The target was a DUF4349 domain-containing protein from Actinomycetes.

Target sequence: MATLTACGGGSTTSGSTGGTAATAKTADQVTADITAKIPSAKLFKSYTAADDPNHQLGRPNGYTSKTAFSDSRVPADQAEFAEPDVVERGGSVEVFADEAGAKTRMNYIQEIVKKLPAATEYDYLNGPVLVRVSKLLTPDQAKEYDAALR

Starting minibinder sequence: RFRFRHRLGLSDERYEELITLLAGRVDEQQFARTMRSFRSELSPEALRRFLELRREFRREFGGDRFYFRPDVSDEPLEAAAERVEELAEEFA

This is the structural model for those sequences.
């Protein structure tokens, strides 16, 4: 029996399909999925290693892709002086090589938030994907991003 | 001789507030309120130059957030004081 044959013949029915979702999404693809589901969200920027403000793109244990997005529901007066690519304008998608990387990044951010509440944000994980969302959105608005990741 | 004491025409208290704004020691809501109040106290050019200075400061200390991380050291506050003084000298 060839390993490429997905026909279940044994007592263990571990089927694999030709369309296995083993393909990891990039931050651009995740952001496109988000903007399709959340009309107020709009892609602002896809980073390269050269212009990543965190200097993590492409480093060991860093994210492998990153975007910034805006959310038009962020109150304009509260973000009046914010540059368009900061998290407060809406958020950011960071995609890692694996789930452990995403979890480590989120834990790091949340430890900072515990020590510095003004730096708070909403963080949502799905596997290797971290979506960071502006504190200037309400909890209900931010939860839409968690739902959109699913 | 008032060049170093010009302080952009601000009182000592307002000058220190400007340093605090640059050092990232206030949240974005307080920043916006305070900057709006400075529109009547600073020339449009001084305000524009300050906002340019803040963008440079964010690149050095802030990364992808509006709010800076003030937990590392007093370095951002000391650097902010120096840069606001340089800005004030431009307008002396």
């Amino acid at each position: 029996m060839a390993t490429l044959t997905a026909c279940g013949g044994g007592s263990t029915t571990s089927g694999s399909t030709g369309g296995t979702a083993a393909t990891a999404k990039t931050a651009d693809q995740v952001t496109a999925d988000i903007t399709a589901k959340i009309p107020s969200a709009k892609l602002f920027k896809s980073y390269t290693a050269a212009d990543d403000p965190n200097h993590q793109l492409g480093r060991p244990n860093g994210y492998t892709s990153k975007t910034a997005f805006s959310d038009s529901r962020v109150p304009a007066d509260q973000a009046e002086f914010a540059e368009p690519d900061v998290v407060e304008r809406g958020g950011s998608v960071e995609v890692f090589a694996d789930e452990a990387g995403a979890k480590t990044r989120m834990n790091y951010i949340q430890e900072i938030v515990k020590k510095l509440p003004a730096a708070t944000e909403y963080d949502y994980l799905n596997g290797p994907v971290l979506v960071r969302v502006s504190k200037l959105l309400t909890p209900d608005q931010a939860k839409e991003y968690d739902a959109a990741l699913r | 001789r008032f060049r170093f004491r010009h302080r952009l025409g601000l009182s000592d208290e307002r000058y220190e507030e400007l340093i605090t704004l640059l050092a990232g020691r206030v949240d974005e809501q307080q920043f916006a309120r305070t900057m709006r109040s400075f529109r009547s106290e600073l020339s449009p050019e001084a305000l524009r130059r300050f906002l340019e200075l803040r963008r440079e400061f964010r690149r050095e200390f802030g990364g992808d957030r509006f709010y800076f991380r003030p937990d590392v050291s007093d370095e951002p506050l000391e650097a902010a004081a120096e840069r606001v003084e340089e800005l004030a000298e431009e307008f002396a």

All structures and binding effects described here were computed, and none was measured.

The first round tested R65Q/R69M in a binder loop. Arg65 had formed salt bridges with target Glu88 and Glu121 and hydrogen bonds to the nearby backbone, while Arg69 had touched target Tyr108 and Ile112. The predicted effect on binding was negligible, and the starting design was kept. Neither new residue held a consistent contact, suggesting that these arginines contributed less than their contacts implied.

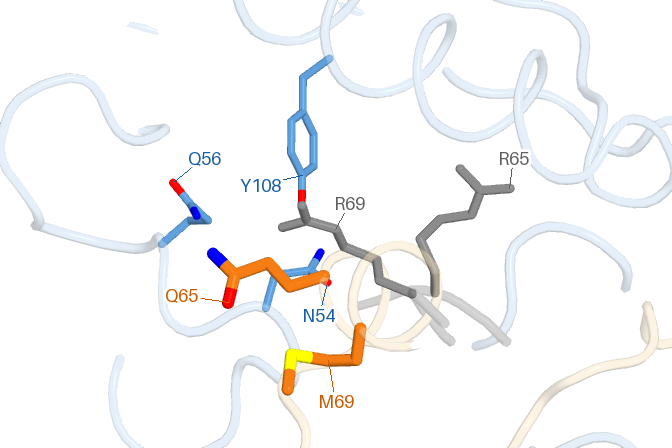
R65Q/R69M near target Asn54, Gln56 and Tyr108, with the old binder laid onto the new pose, old side chains gray, new ones orange and target residues blue. These views use one predicted model apiece and draw its polar contacts as dashes; the text goes by what most predictions agree on, which may be fewer bonds.

Round 2 made the change F68I in the same loop, where Phe68 only grazed target Leu116. As modelled, it was a non-event for binding and was not adopted. Isoleucine made the same marginal contact, so the aromatic ring probably mattered little.

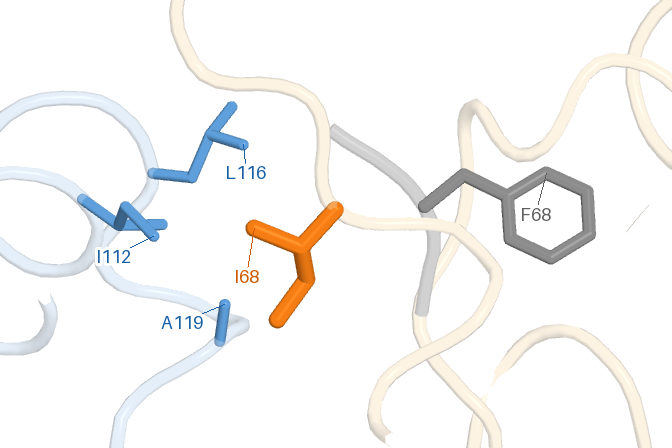
F68I beside target Ile112, Leu116 and Ala119.

Round 3 combined E28R/M35I in the binder's second helix. Glu28 had paired with target Lys135 and touched Leu136, close to the like-charged Glu88; Met35 had rested against target Phe81. Introducing the pair sharply lowered predicted affinity, and it was rejected. No reliable bound arrangement emerged. Repulsion between arginine and Lys135, or a poor helical fit for the branched isoleucine, could have contributed, but the effects were not separated.

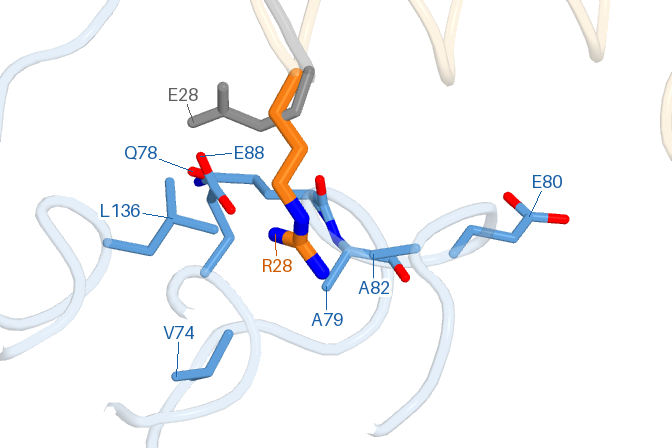
E28R near target Gln78, Glu88 and Leu136, with the variant laid onto the earlier design's pose.

Round 4 tested R58I in the third helix, where Arg58 formed salt bridges with target Glu83 and Asp85 and lay against Val86. In this binder, the change was a large predicted setback and was discarded. The complex could not be modelled with confidence. This acidic target loop apparently needed a long, positive side chain, which a short hydrocarbon could not replace.

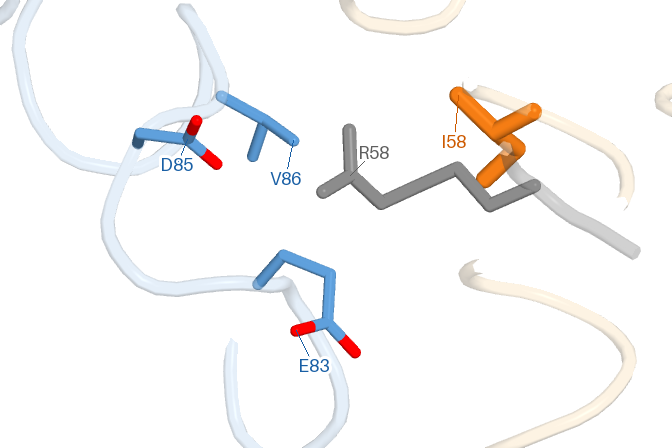
R58I beside target Glu83, Asp85 and Val86.

Round 5 introduced R65F/R69W, replacing the arginines that reached target Glu88 and Glu121, and Tyr108 and Ile112, respectively. The computed result was a wash, and the starting design remained the best design so far. Phe65 settled against target Ile109 and Ile112, Trp69 found no lasting partner, and binder Asp64 lost its salt bridge to target Lys66. New hydrophobic contact may merely have offset the lost polar interactions.

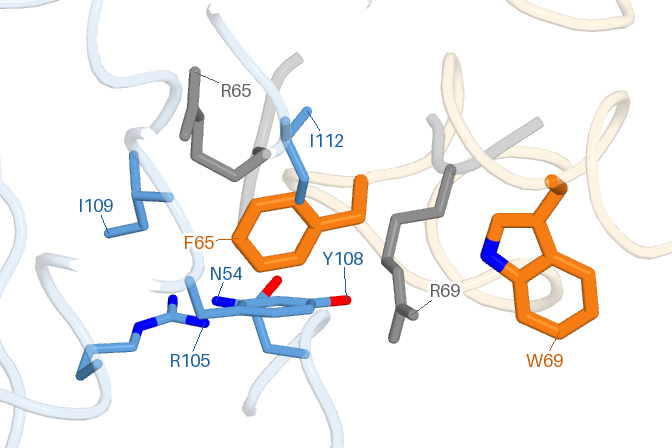
R65F/R69W near target Tyr108, Ile109 and Ile112, with the old binder laid onto the new pose.

Round 6 tested Y67F/F68R. Tyr67 had covered target Ala118 and Ala119, and Phe68 had brushed target Leu116. The pair weakened the predicted interaction and was dropped. Its placement on the target was uncertain. A charge beside this nonpolar patch may have been unfavorable, although loss of the tyrosine hydroxyl was not tested separately.

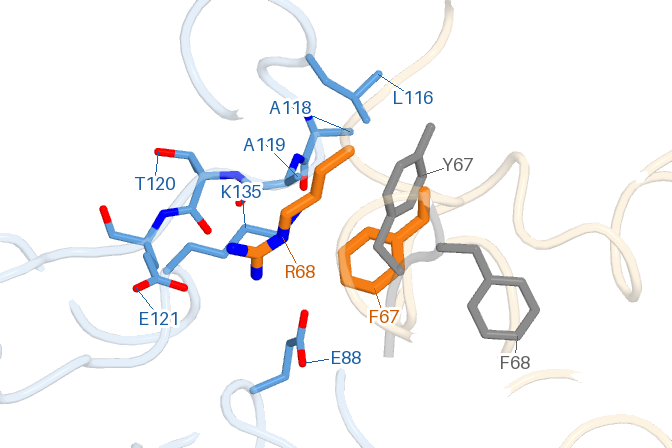
Y67F/F68R near target Leu116, Ala118 and Ala119, with the variant laid onto the earlier design's pose.

Round 7 made the loop changes D27T/D64M. Asp27 had lightly touched target Ala118 and Lys135. Asp64 had formed salt bridges with target Lys66 and Arg132, a hydrogen bond to Asn54 and a backbone hydrogen bond with Val87. The predicted effect was strongly unfavorable, and the pair was rejected. No dependable complex was obtained. Removing the carboxylate from this polar network was the likelier cause, though neither change was isolated.

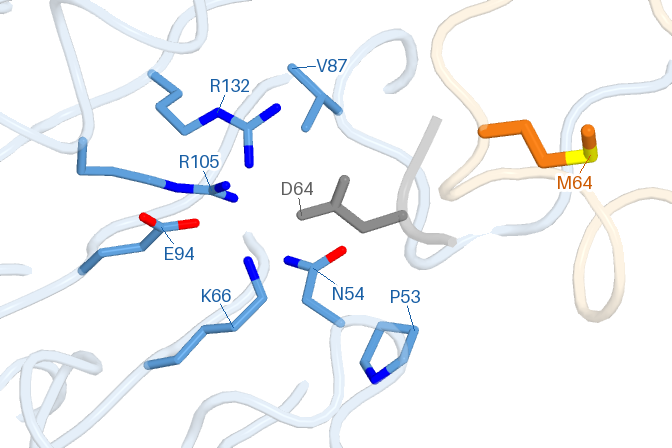
D64M near target Asn54, Lys66 and Arg132, with the variant laid onto the earlier design's pose.

Round 8 tested E28A/D64E, removing the glutamate paired with target Lys135 and lengthening the acid held by target Lys66 and Arg132. The models indicated a loss for binding, so the pair was not kept. The binding mode was unresolved. Glutamate may have been too long for the site at position 64, or alanine too small to reach target Leu136.

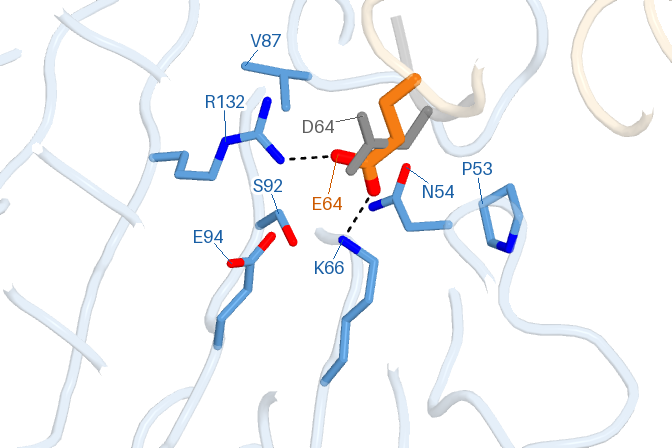
D64E beside target Asn54, Lys66, Glu94 and Arg132.

Round 9 combined D27E/A32V. Asp27 had skimmed target Ala118 and Lys135, and Ala32 had sat against target Phe81. Introducing the pair left predicted affinity about the same, and it was not adopted. Glu27 remained peripheral. Val32 touched both target Glu80 and Phe81, but binder Gln29 and Arg36 lost their hydrogen bonds to target Gln78 and Asp77, possibly cancelling any benefit of the added bulk.

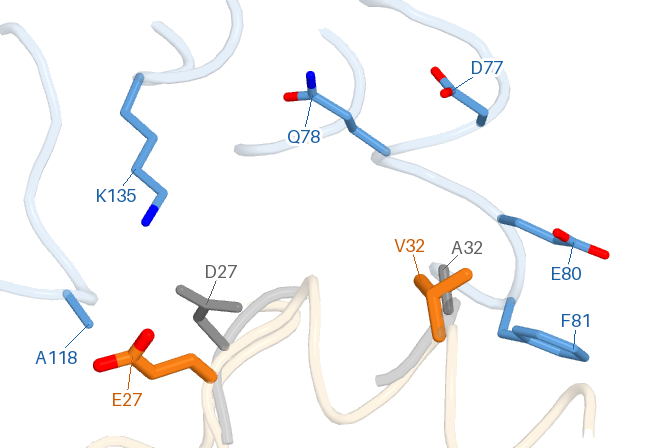
D27E/A32V near target Gln78, Glu80, Phe81 and Lys135.

Round 10 tested E28D alone, shortening the side chain that met target Lys135 and Leu136. In this binder, it was a predicted setback and was discarded. The modelled docking became unreliable. Aspartate kept the negative charge near target Glu88 while offering less reach and less nonpolar surface, plausibly a poor trade.

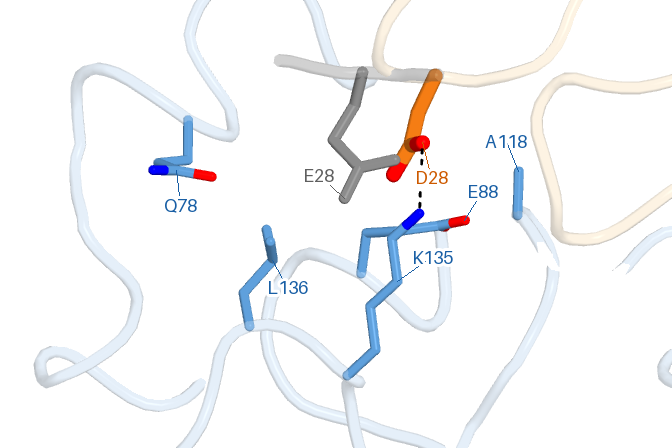
E28D beside target Glu88, Lys135 and Leu136.

Round 11 introduced F66I/Y67L. Phe66 had contacted target Ala82 and Glu88, hydrogen-bonding to the latter through its backbone, and Tyr67 had lain over target Ala118 and Ala119. The pair was a predicted improvement and became the best design so far. Ile66 preserved the earlier contacts, while Leu67 also reached target Leu116. Elsewhere, binder Arg59 gained a backbone hydrogen bond with target His55, and binder Gln29 left target Gln78. Aliphatic side chains may have fitted these surfaces better than rings, although the gain could not be assigned to either change.

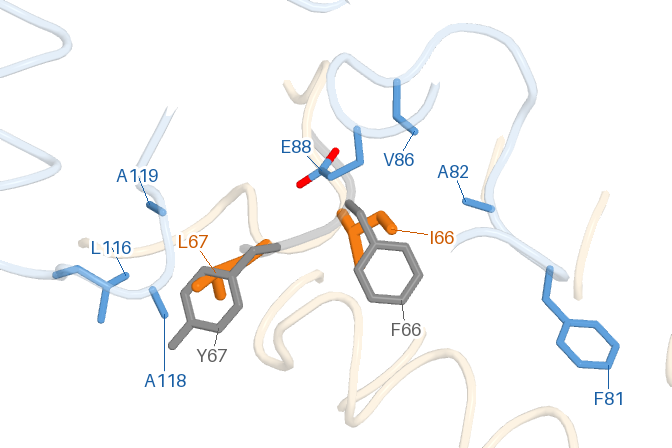
F66I/Y67L against target Ala82, Glu88, Leu116, Ala118 and Ala119.

Round 12 added E28V/I66V to that design. Glu28 still paired with target Lys135 near Glu88, and Ile66 touched target Ala82 and Glu88. Together the changes strengthened the predicted interaction and were carried forward. Val28 nestled against target Ala79, Glu88 and Leu136, whereas Val66 showed no persistent contact in this model. Binder Asp27 formed a salt bridge with Lys135, and binder Gln29 regained Gln78. Valine at 28 may have relieved charge repulsion while supplying a compact nonpolar surface that alanine, aspartate and arginine lacked, but it was not tested alone.

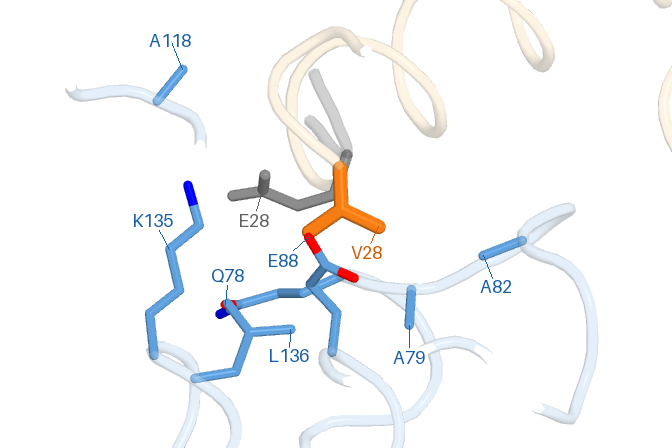
E28V among target Ala79, Glu88, Lys135 and Leu136.

Round 13 tested R65N. In the best design so far, Arg65 contacted target Ala119 and paired with Glu121, but also lay near the positive Arg132. The predicted effect was favorable, and the change was kept. Asn65 hydrogen-bonded to Arg132, and binder Arg58 and Asp64 gained contact with target Val86 and Val87, respectively. A repulsion had apparently become an attraction. Removing the charge alone seemed insufficient, since glutamine and phenylalanine had made no such bond and brought no gain, albeit alongside other changes in an earlier design.

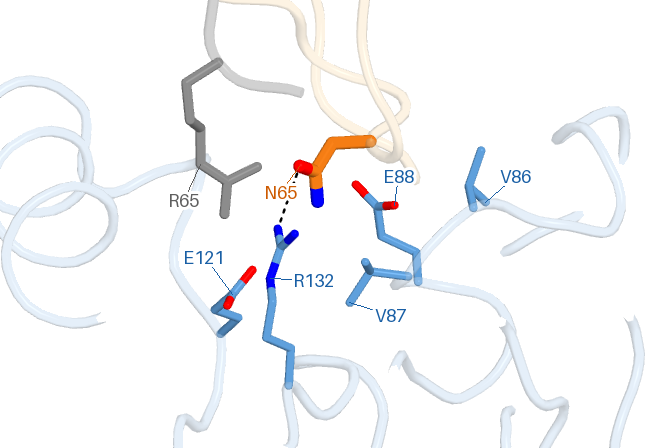
R65N near target Glu88, Glu121 and Arg132, with the old binder laid onto the new pose.

Round 14 combined M35L/G63N. Met35 had leaned on target Phe81, and Gly63 had made only glancing contact with target Pro53 and Asn54. The models indicated a large loss for binding, and the pair was rejected. Leu35 still touched Phe81 and Asn63 gained a backbone hydrogen bond with Pro53, but binder Arg58 lost its salt bridge to target Glu83 and its contact with Val86, and binder Val28 lost target Leu136. Replacing the flexible glycine or the unbranched methionine may have shifted the binder away from these anchors.

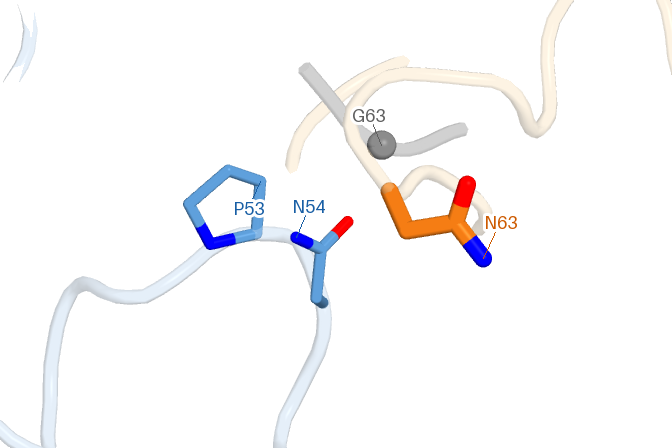
G63N beside target Pro53 and Asn54.

Round 15 tested R36F/R39Q in the second helix. Both arginines had formed salt bridges with target Glu80; Arg36 also bonded to the backbone of target Asp77, and Arg39 touched target Phe81. Introducing the pair greatly lowered predicted affinity, and it was discarded. No credible bound structure resulted, probably because neither replacement could balance the charge of Glu80.

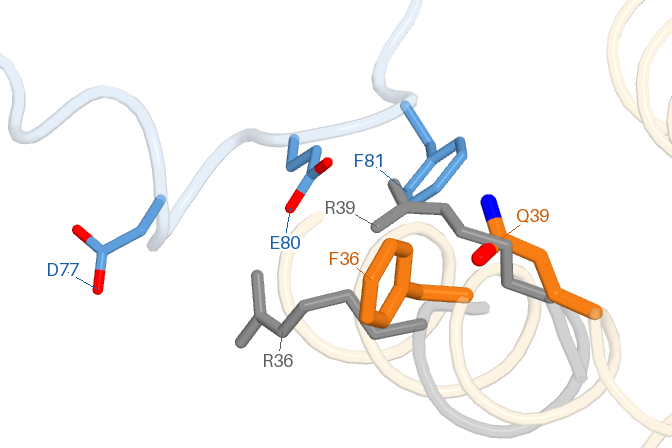
R36F/R39Q near target Asp77, Glu80 and Phe81, with the variant laid onto the earlier design's pose.

The best design overall came from round 13 and carried E28V/R65N/F66V/Y67L. It was predicted to bind far better than the starting design, with a confidently modelled interface.

Final sequence: RFRFRHRLGLSDERYEELITLLAGRVDVQQFARTMRSFRSELSPEALRRFLELRREFRREFGGDNVLFRPDVSDEPLEAAAERVEELAEEFA

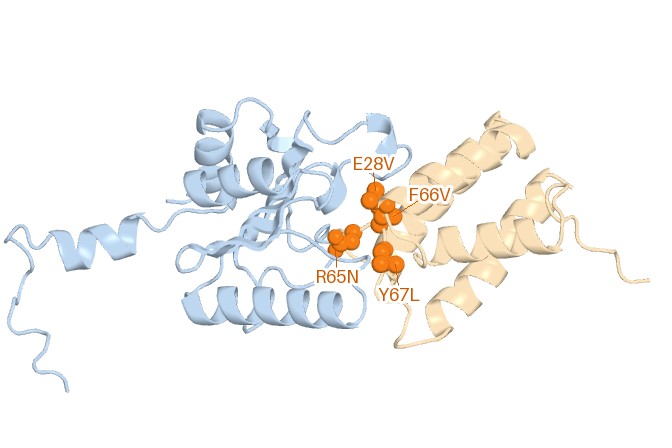
The whole final complex, with the target pale blue, the binder pale orange and side chains that differ from the start as orange spheres.

The predictions favored a binder that met the target's acidic residues with positive charge: Arg36 and Arg39 at Glu80, and Arg58, supported by Arg54, at Glu83 and Asp85. Binder Phe31, Met35 and Leu51 provided a hydrophobic surface for target Phe81. The binder loop was best served by Asp64, facing target Lys66 and Arg132, and a short, neutral Asn65 bonded to Arg132. Compact aliphatic residues suited the remaining sites: Val28 against target Ala79 and Leu136, Val66 beside target Val86 and Glu88 with its backbone hydrogen bond present in the final model, and Leu67 over target Leu116, Ala118 and Ala119.

The predictions argued against a short hydrophobic residue at binder position 58, aspartate at 28, and removing both arginines at 36 and 39. Replacing Met35, Gly63 or Asp64, or placing arginine at 28 or 68, also appeared risky, although each was tested only alongside another change.